# A Minibinder for Peptide-Methionine (R)-S-Oxide Reductase

The target is peptide-methionine (R)-S-oxide reductase from an unclassified *Pseudoalteromonas*, an enzyme that repairs oxidized methionine. The sequence shown may be one domain of it.

Target sequence: MKTCWTKHLTQEQKAVCEHGGTEYPHTGEYNNHFEKGVYACICCKLPLFDGDSKFKTGCGWPAFVKPFDNAVKYLVDETHGMKRTEVRCNKCDSHLGHVFDDGPTEEGTRYCINSICLSFDNYN

The binder is a minibinder of 80 residues.

Starting binder sequence: DRAARARRLIQEYLSIMAFLDANGVDDDGSPAEYYEVVKDMPASKAPNPAFRRLAEASSKEEFEARIKEFFDAFERIVSQ

Here is the predicted structure of the unmutated complex.
């Protein structure tokens, strides 16, 4: 991940976006946020998730059914004795979170995303 | 209707950028770098109608004007 994408970030944002940390559950700005619009990468502003894809969970992090096509990329993550699929921004390689196969819709997916890695804009 | 237009522009943008990346141009490439990829490919390979309009440009100057118009429209939808 290039430092030009993270130079404007706070230390807390870098810990997650650049270094792959996870924000504390239930603390994120967008955890209980449900509005029509677009969630974009805080690092490079790439559109990632449609607000209509967001659903309510008790997990403590923003949850989405799916990203926009081509918005994210996937890596295997075997840290902490788990096998998970990491989700990254497809433009700047920012860590976003993980995707799981326990989603509520026919897609079957739940994208569990760190709120600190996102910005939000209403459709203008 | 406005949300539908915004979603369409977002998907077109992401598809264009994915195609350019697959052909060796970084996400932060310039219009001139985009033109160098596009000038040698057939319009039939364009991933969407917005990209096809770019690929059909008859000169570098026309291409750069078209791609600037597209990015300006995209920016107005999601970045105001």
């Amino acid at each position: 991940m290039k430092t030009c994408w993270t130079k404007h970030l706070t230390q807390e944002q870098k810990a997650v976006c650049e270094h792959g940390g996870t924000e504390y559950p239930h603390t994120g700005e967008y955890n209980n946020h449900f509005e029509k619009g677009v969630y974009a990468c805080i690092c490079c502003k790439l559109p990632l998730f449609d607000g209509d894809s967001k659903f309510k969970t008790g997990c403590g992090w923003p949850a989405f059914v799916k990203p926009f096509d081509n918005a994210v990329k996937y890596l295997v993550d075997e840290t902490h004795g788990m096998k998970r699929t990491e989700v990254r921004c497809n433009k700047c390689d920012s860590h976003l979170g993980h995707v799981f196969d326990d989603g509520p819709t026919e897609e079957g997916t739940r994208y569990c995303i760190n709120s600190i890695c996102l910005s939000f804009d209403n459709y203008n | 209707d406005r949300a539908a237009r915004a979603r369409r522009l977002i998907q077109e943008y992401l598809s264009i950028m994915a195609f350019l990346d697959a052909n060796g141009v970084d996400d932060d490439g310039s219009p001139a770098e985009y033109y160098e990829v596009v000038k040698d490919m057939p319009a039939s390979k364009a991933p969407n109608p917005a990209f096809r309009r770019l690929a059909e440009a008859s000169s570098k100057e026309e291409f750069e004007a078209r791609i600037k118009e597209f990015f300006d429209a995209f920016e107005r939808i999601v970045s105001q």

The site on the target is mixed in character. L46, P47, F68 and A71 offer nonpolar surface, with V38 on a strand nearby. Y123 and N124 lie in a loop near the chain's end. D50 and D52 bring negative charge, K2, K36 and K91 positive charge, and D69, N70 and N90 a polar edge. The binder meets this surface mainly through its first helix, with help from the loop before it and from helix 4. All structures and binding outcomes here were calculated; none was measured in the laboratory.

Each candidate below was compared with the incumbent, the best design up to that point.

1. The first candidate carried A3Y/D21T/V78M. In the binder, A3 lay in the leading loop against the target's Y123. D21, late in helix 1, had no steady contact, and V78 in helix 4 made only slight contact with V38 and D121. The variant was predicted to gain a great deal of affinity, and it became the incumbent. Y3 now rested on K36, G37 and Y123 and hydrogen-bonded to D50, while M78 reached Y123. T21 still touched nothing steadily. Tyrosine's larger aromatic surface probably helped, though the three changes were not separated.

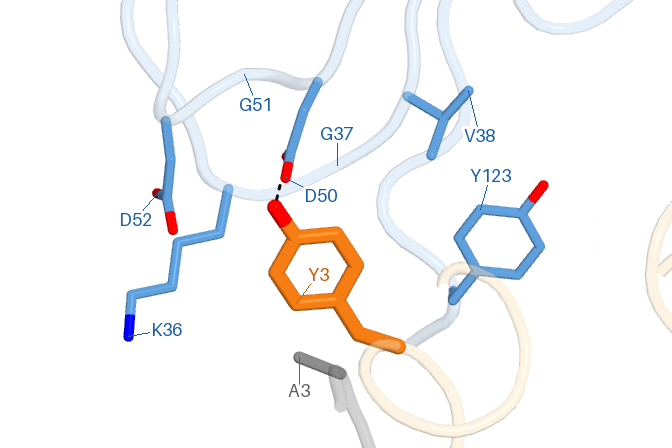
A3Y beside target residues K36, D50 and Y123, with the old side chain in gray, the new one in orange and the target in blue. Here and below, any dashes link polar atoms that lie close in one sampled model; the discussion ignores those that don't recur across predictions.

2. The next candidate was R2Y/Y3R/L14E/D28A. R2 hydrogen-bonded to the backbone of Y123 and N124, and Y3 held the contacts just described. L14, in helix 1, sat against L46, F68 and A71, and the loop residue D28 lightly met K2. Binding with R2Y/Y3R/L14E/D28A was predicted to worsen greatly, so the incumbent stayed. The variant had no reliable modelled placement, so its new contacts cannot be described. A charged glutamate at position 14 is a likely mismatch for that nonpolar surface, but the blame cannot be assigned.

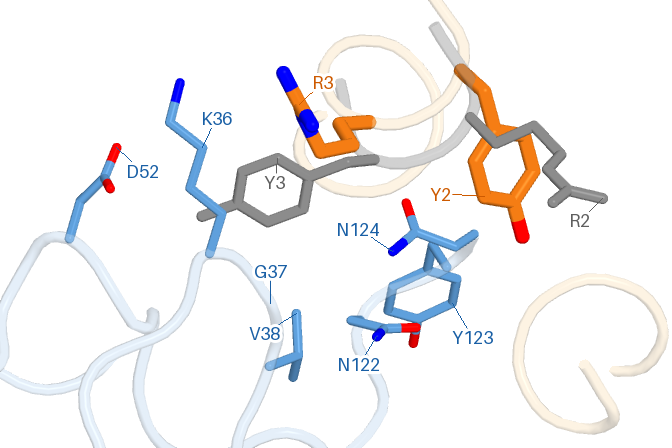
Y3R and R2Y, laid onto the earlier design's pose, near target residues K36, Y123 and N124.

3. R2P/R7Q/A18P/F74M followed. R2 held the Y123 and N124 backbone, and R7 in helix 1 formed salt bridges with D50 and D52. A18, further along that helix, touched N70, and F74 in helix 4 lay on P47. By the prediction, this variant would probably bind far less strongly, and it was set aside. Q7 kept only a hydrogen bond to D50, and M74 lost its steady contact. P2 still met Y123, and P18 still met N70. Uncharged glutamine cannot replace arginine's charge pairing, which may explain part of the loss.

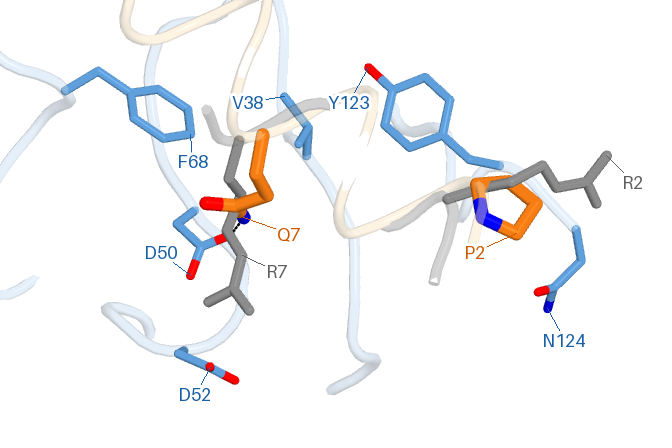
R7Q and R2P near target residues D50, D52 and Y123.

4. R2S/A6Q/Q11A/F74N altered the loop, helix 1 and helix 4 together. R2 and F74 had the contacts given above, A6 touched Y123, and Q11 only lightly met F68. Applied to the incumbent, the set was predicted to disfavor binding, and it was not kept. Q6 did gain N124, including a hydrogen bond to its backbone, but S2, A11 and N74 had no steady contacts. The binder also shifted in the model, and Y3 lost its bond to D50. The smaller or more polar side chains at 2, 11 and 74 probably gave up useful surface.

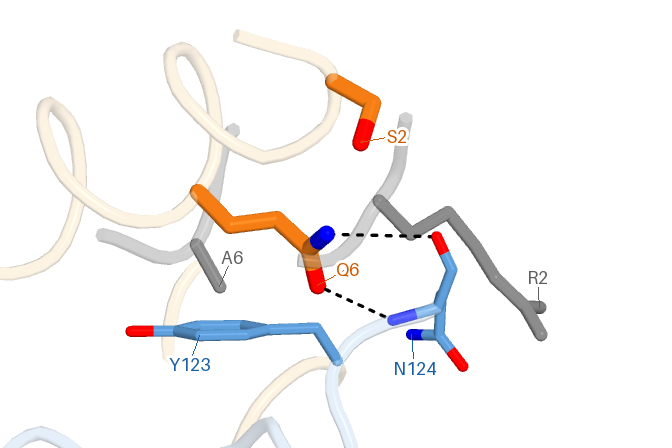
A6Q and R2S near target residues Y123 and N124.

5. Y3N/R7D/D27P came next. Y3 touched K36, G37, Y123 and D50; R7 paired with D50 and D52; and D27, in the loop after helix 1, formed a salt bridge with K91. The variant was predicted to lose much of its affinity, leaving the incumbent in place. N3 made no steady contact, D7 stood near D50 with the same negative charge, and P27 touched K91 without the salt bridge. Repulsion between D7 and D50 is a plausible contributor among the three changes.

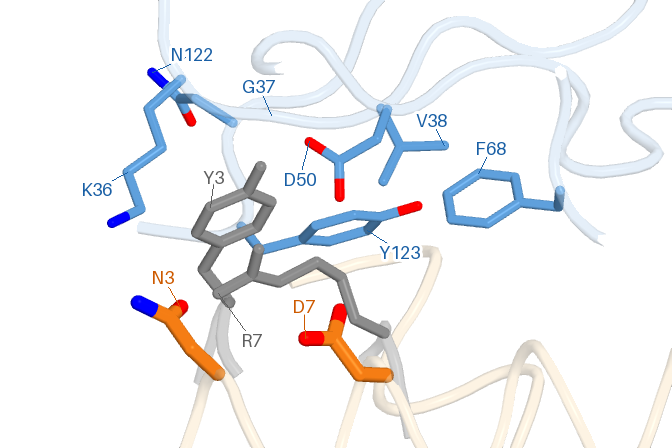
Y3N and R7D near target residues K36, D50 and Y123.

6. L14V was a single substitution in the middle of helix 1, where L14 covered L46, F68 and A71. Binding with L14V was predicted to improve, and the variant became the incumbent. V14 touched P47, F68 and A71 but no longer L46. The modelled pose moved: I10 reached Y123, Q11 reached D69 and Y13 reached P47, while R2 lost Y123. Valine is smaller than leucine and remains nonpolar, which may have let the helix settle more favorably.

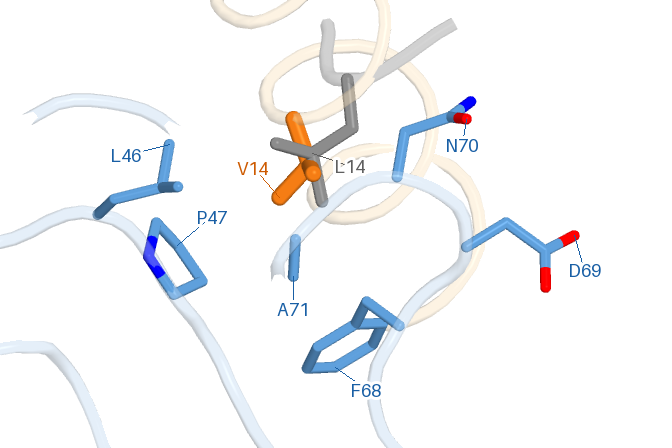
L14V near target residues L46, P47, F68 and A71.

7. A6K/M17I/V25Q changed two helix 1 positions and one loop residue. A6 lay on Y123 and M17 on L46, while V25 had no steady contact. The variant would probably bind much less strongly, according to the prediction, and was not carried forward. Yet K6 added a hydrogen bond to the backbone of Y123, and I17 touched both L46 and K91. Q25 remained without contact. Elsewhere, F74 lost P47 and R76 lost its backbone hydrogen bond to N124. The contacts do not clearly explain so large a drop.

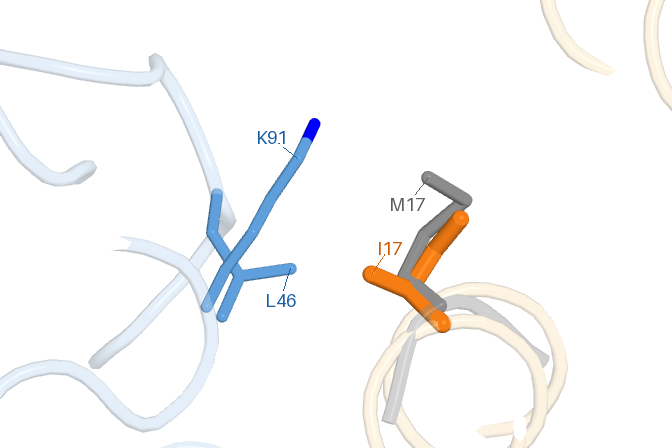
M17I near target residues L46 and K91.

8. S15F/M17D/A18E/Q80T placed three changes in helix 1 and one at the tail. S15 slightly touched D69 and N70, M17 lay on L46, and A18 slightly touched N70 and N90. Q80 rested on N124 and bonded to it through its own backbone. Applied to the incumbent, the set was predicted to disfavor binding strongly, so it was dropped. No dependable modelled placement emerged from which to read new contacts. Aspartate's charge is a poor match for nonpolar L46, but its share of the loss is unknown.

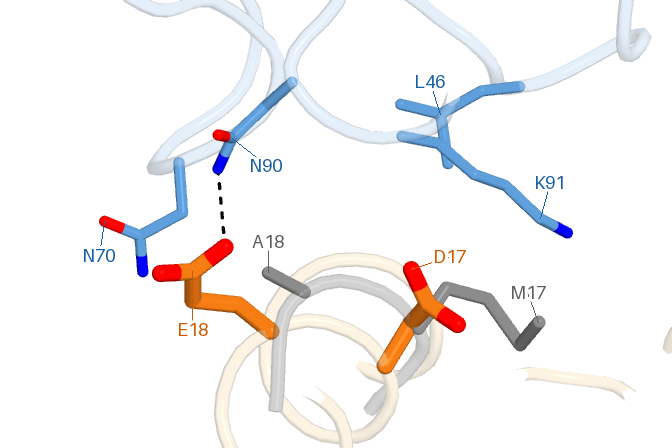
A18E and M17D near target residues L46, N70 and N90.

9. R7S tested position 7 alone. R7 lay against D50 and formed a salt bridge with D52. The variant was predicted to lose affinity, and the incumbent remained. S7 kept a hydrogen bond to D50 but had no charge to pair with D52. Farther off, D28 lost its contact with W5 and its salt bridge with K91. The missing positive charge is the likeliest reason, and no other substitution clouds the comparison.

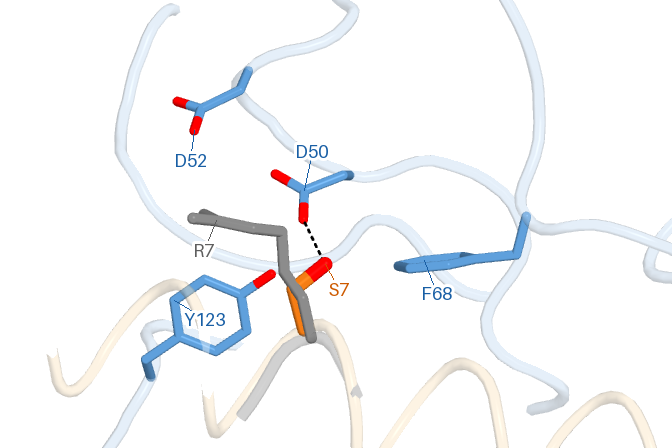
R7S near target residues D50 and D52.

10. A18N/R76K/I77L joined one helix 1 change to two in helix 4. A18 slightly touched N70 and N90, while R76 and I77 both hydrogen-bonded to N124 through their backbones. Binding with A18N/R76K/I77L was predicted to worsen greatly, and the incumbent was retained. The model offered no trustworthy placement for the variant. The earlier contacts do not explain the result, since the bonds at 76 and 77 did not come from the side chains that changed.

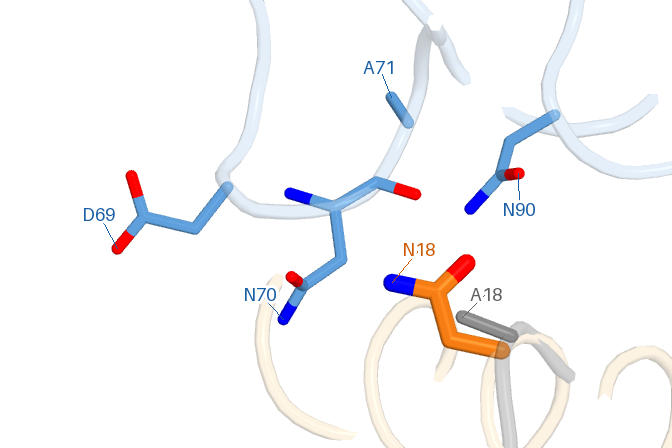
A18N, laid onto the earlier design's pose, near target residues N70 and N90.

11. A6K/M17I/Y34M/M41Y brought back two substitutions from the seventh trial in new company. A6 touched Y123 and M17 touched L46; Y34, in helix 2, and M41, in a loop, had no steady contact. By prediction, the variant would probably bind more strongly, and it became the incumbent. K6 stayed on Y123, and I17 covered L46 and K91. M34 and Y41 still made no steady contact. R7 gained Y123 but came near K36, a like charge, and D28 lost its salt bridge with K91. Nonpolar isoleucine suits L46, but the gain belongs to the set as a whole.

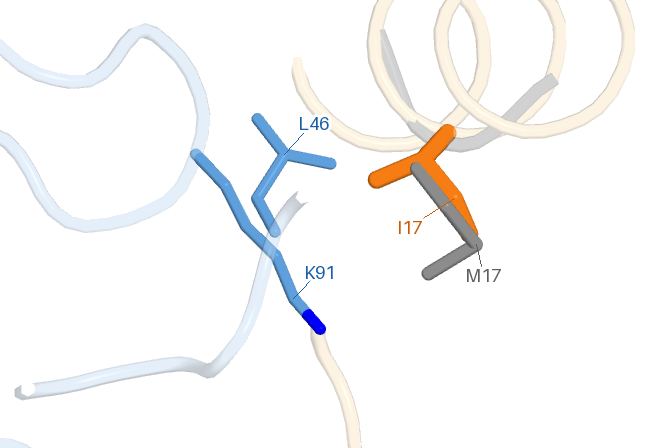
M17I, in the set with Y34M and M41Y, near target residues L46 and K91.

12. R2E/Q11D/D26N changed polar or charged residues at three places. R2 now only lightly touched N124. Q11 lay on F68 and D69 and hydrogen-bonded to the backbone of D69, and the loop residue D26 formed a salt bridge with K2. Applied to the incumbent, the set was predicted to disfavor binding strongly, and it was rejected. E2 had no steady contact, D11 kept only slight contact with F68, and N26 only slight contact with K2. R7 also lost its salt bridge with D52. Aspartate is shorter than glutamine and negatively charged, a doubtful choice beside D69.

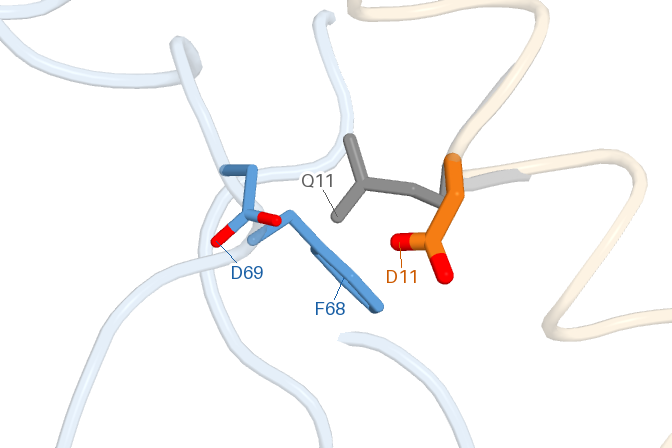
Q11D near target residues F68 and D69.

13. I10V/Q11E/V14L/F74L reworked the nonpolar contacts. I10 lay on P47, F68 and Y123, and Q11 held F68 and D69. V14 covered P47 and A71, and F74 covered P47. The variant was predicted to lose a great deal of affinity, so the incumbent stood. Its modelled position was too uncertain to assign new contacts. Glutamate's negative charge near D69 may have hurt, but the other three changes could have contributed as well.

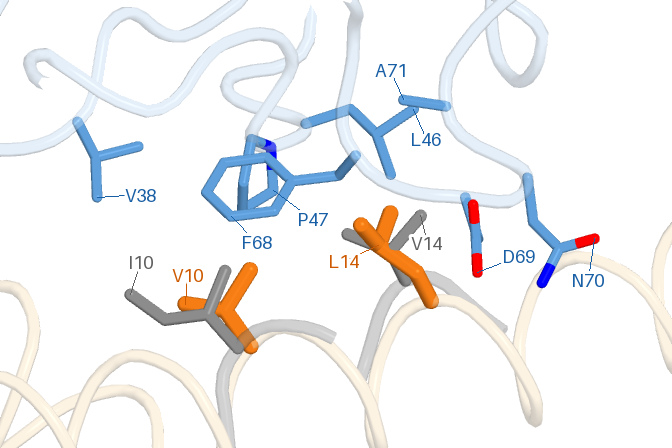
V14L and I10V near target residues P47, F68, A71 and V38.

14. S15D was made alone in helix 1, where S15 had slight contact with D69 and N70. Binding with S15D was predicted to hold at about the same level, and the incumbent was kept. D15 gained a hydrogen bond to N70, and V14 also came to touch N70. The polar match with asparagine may have offset the cost of a negative charge near D69.

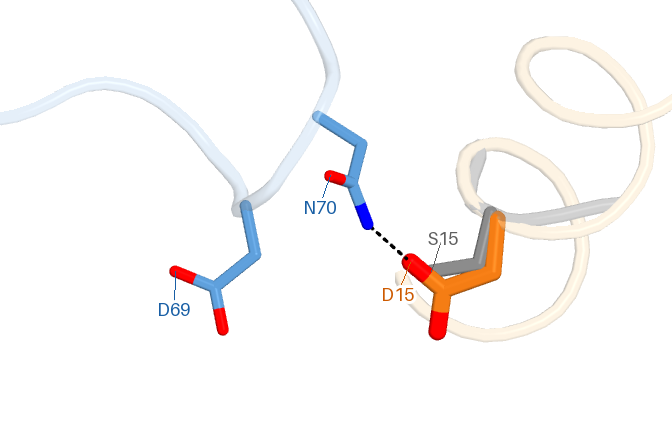
S15D near target residues D69 and N70.

15. R2H/I10W/S15T/T21I followed. R2 and S15 had only slight contacts, with N124 and with D69 and N70 respectively. I10 lay on P47, F68 and Y123, and T21 on K91. The variant would probably bind far less strongly, as predicted, and was left behind. W10 nevertheless covered G37, V38, P47, F68 and Y123 and hydrogen-bonded to Y123. I21 kept K91, H2 and T15 had no steady contacts, and R7 lost Y123. The broader contact at position 10 does not explain the poor outcome.

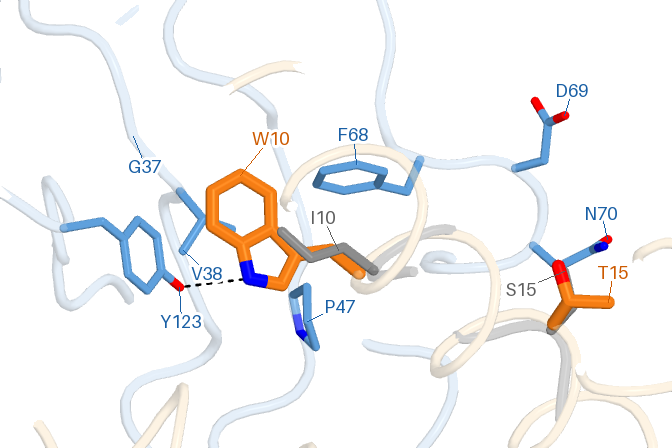
I10W and S15T near target residues V38, P47, F68 and Y123.

16. R2Y/V14L/F74W/Q80H touched both ends of the binder and both contact helices. R2 slightly met N124, V14 lay on P47 and A71, F74 lay on P47, and Q80 bonded to N124 through its backbone. Applied to the incumbent, the set was predicted to disfavor binding strongly, and it was not adopted. Y2 reached Y123, L14 covered L46, F68 and A71, and W74 kept P47. H80 lost the backbone bond, R7 lost D50, and Q11 lost its bond to D69. The bulkier leucine may have disturbed the helix's fit, but it was one change of four.

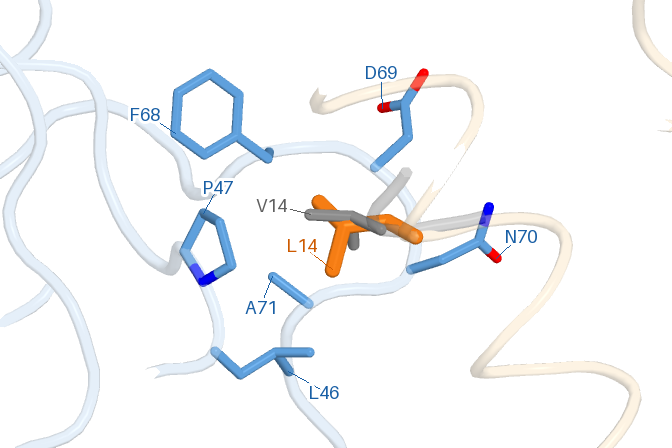
V14L near target residues L46, P47, F68 and A71.

17. Q80E was a single change at the binder's last residue, where Q80 hydrogen-bonded to N124 through its backbone. The variant was predicted to keep about the same affinity as the incumbent, which was retained. E80 made the same backbone bond. Because that bond does not come from the side chain, the exchange probably mattered little.

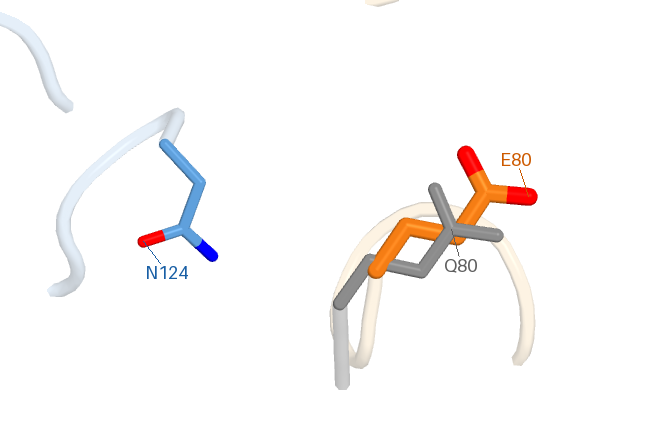
Q80E near target residue N124.

18. T21L, late in helix 1, replaced a threonine that lay on K91. Binding with T21L was predicted to hold at about the same level, and the incumbent was unchanged. L21 also lay on K91, I10 gained V38, and R7 moved away from K36. Both side chains can offer nonpolar surface to the carbon chain of lysine, which may be why the swap was nearly neutral.

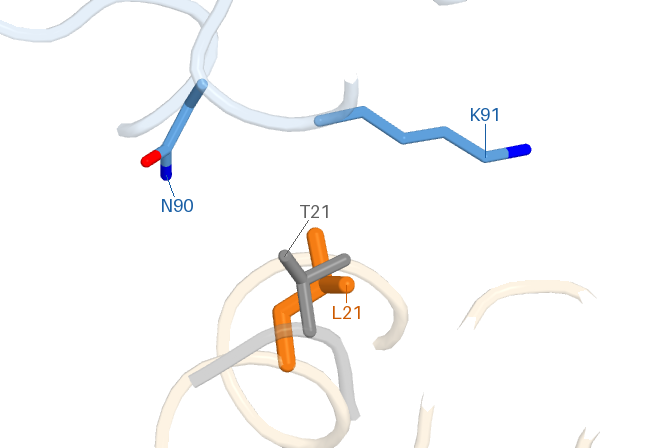
T21L near target residues N90 and K91.

The best design overall was therefore the candidate from the eleventh trial, which carries A3Y/A6K/L14V/M17I/D21T/Y34M/M41Y/V78M relative to the start. Its binding was predicted to be far better than that of the starting design.

Final binder sequence: DRYARKRRLIQEYVSIIAFLTANGVDDDGSPAEMYEVVKDYPASKAPNPAFRRLAEASSKEEFEARIKEFFDAFERIMSQ

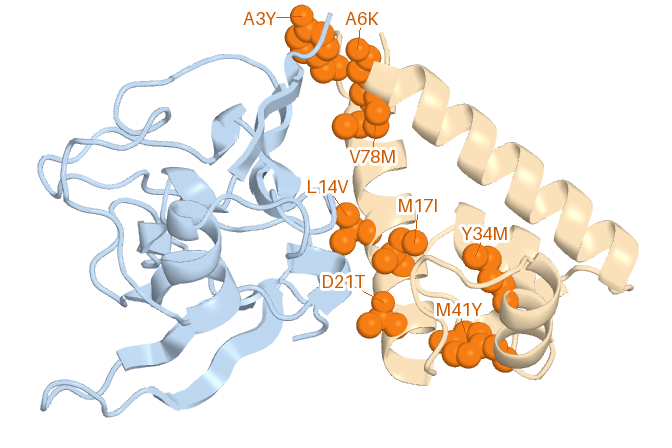
The whole final complex, with the target in pale blue, the binder in pale orange and the side chains that differ from the start as orange spheres.

What the predictions favor at this site is a nonpolar helix face with a positive charge at one edge. Position 14 gives the clearest size lesson: valine was favored over leucine when tested alone, and both sets that restored leucine fared far worse. Position 7 favors arginine, which can pair with D50 and D52. Serine alone was predicted to be worse, and the sets with glutamine or aspartate fell further.

Other lessons are less certain because changes came together. The predictions favor an aromatic tyrosine at 3, near K36 and Y123, isoleucine at 10, and phenylalanine at 74 against P47. Glutamine at 11 suits F68 and the backbone of D69; every set that replaced it did worse. A nonpolar residue at 17 suits L46, and lysine at 6 can sit against Y123, but both K6 and I17 appeared in one favored set and one disfavored set. An acid at 26 can pair with K2.

Positions 15, 21 and 80 tolerated the single changes S15D, T21L and Q80E, which does not show that they tolerate everything. The chief things to avoid are negative charge facing D50 and D52, charge against the nonpolar patch, and the assumption that more contact means stronger binding: tryptophan at 10 touched more of the target in a set predicted to bind far less well.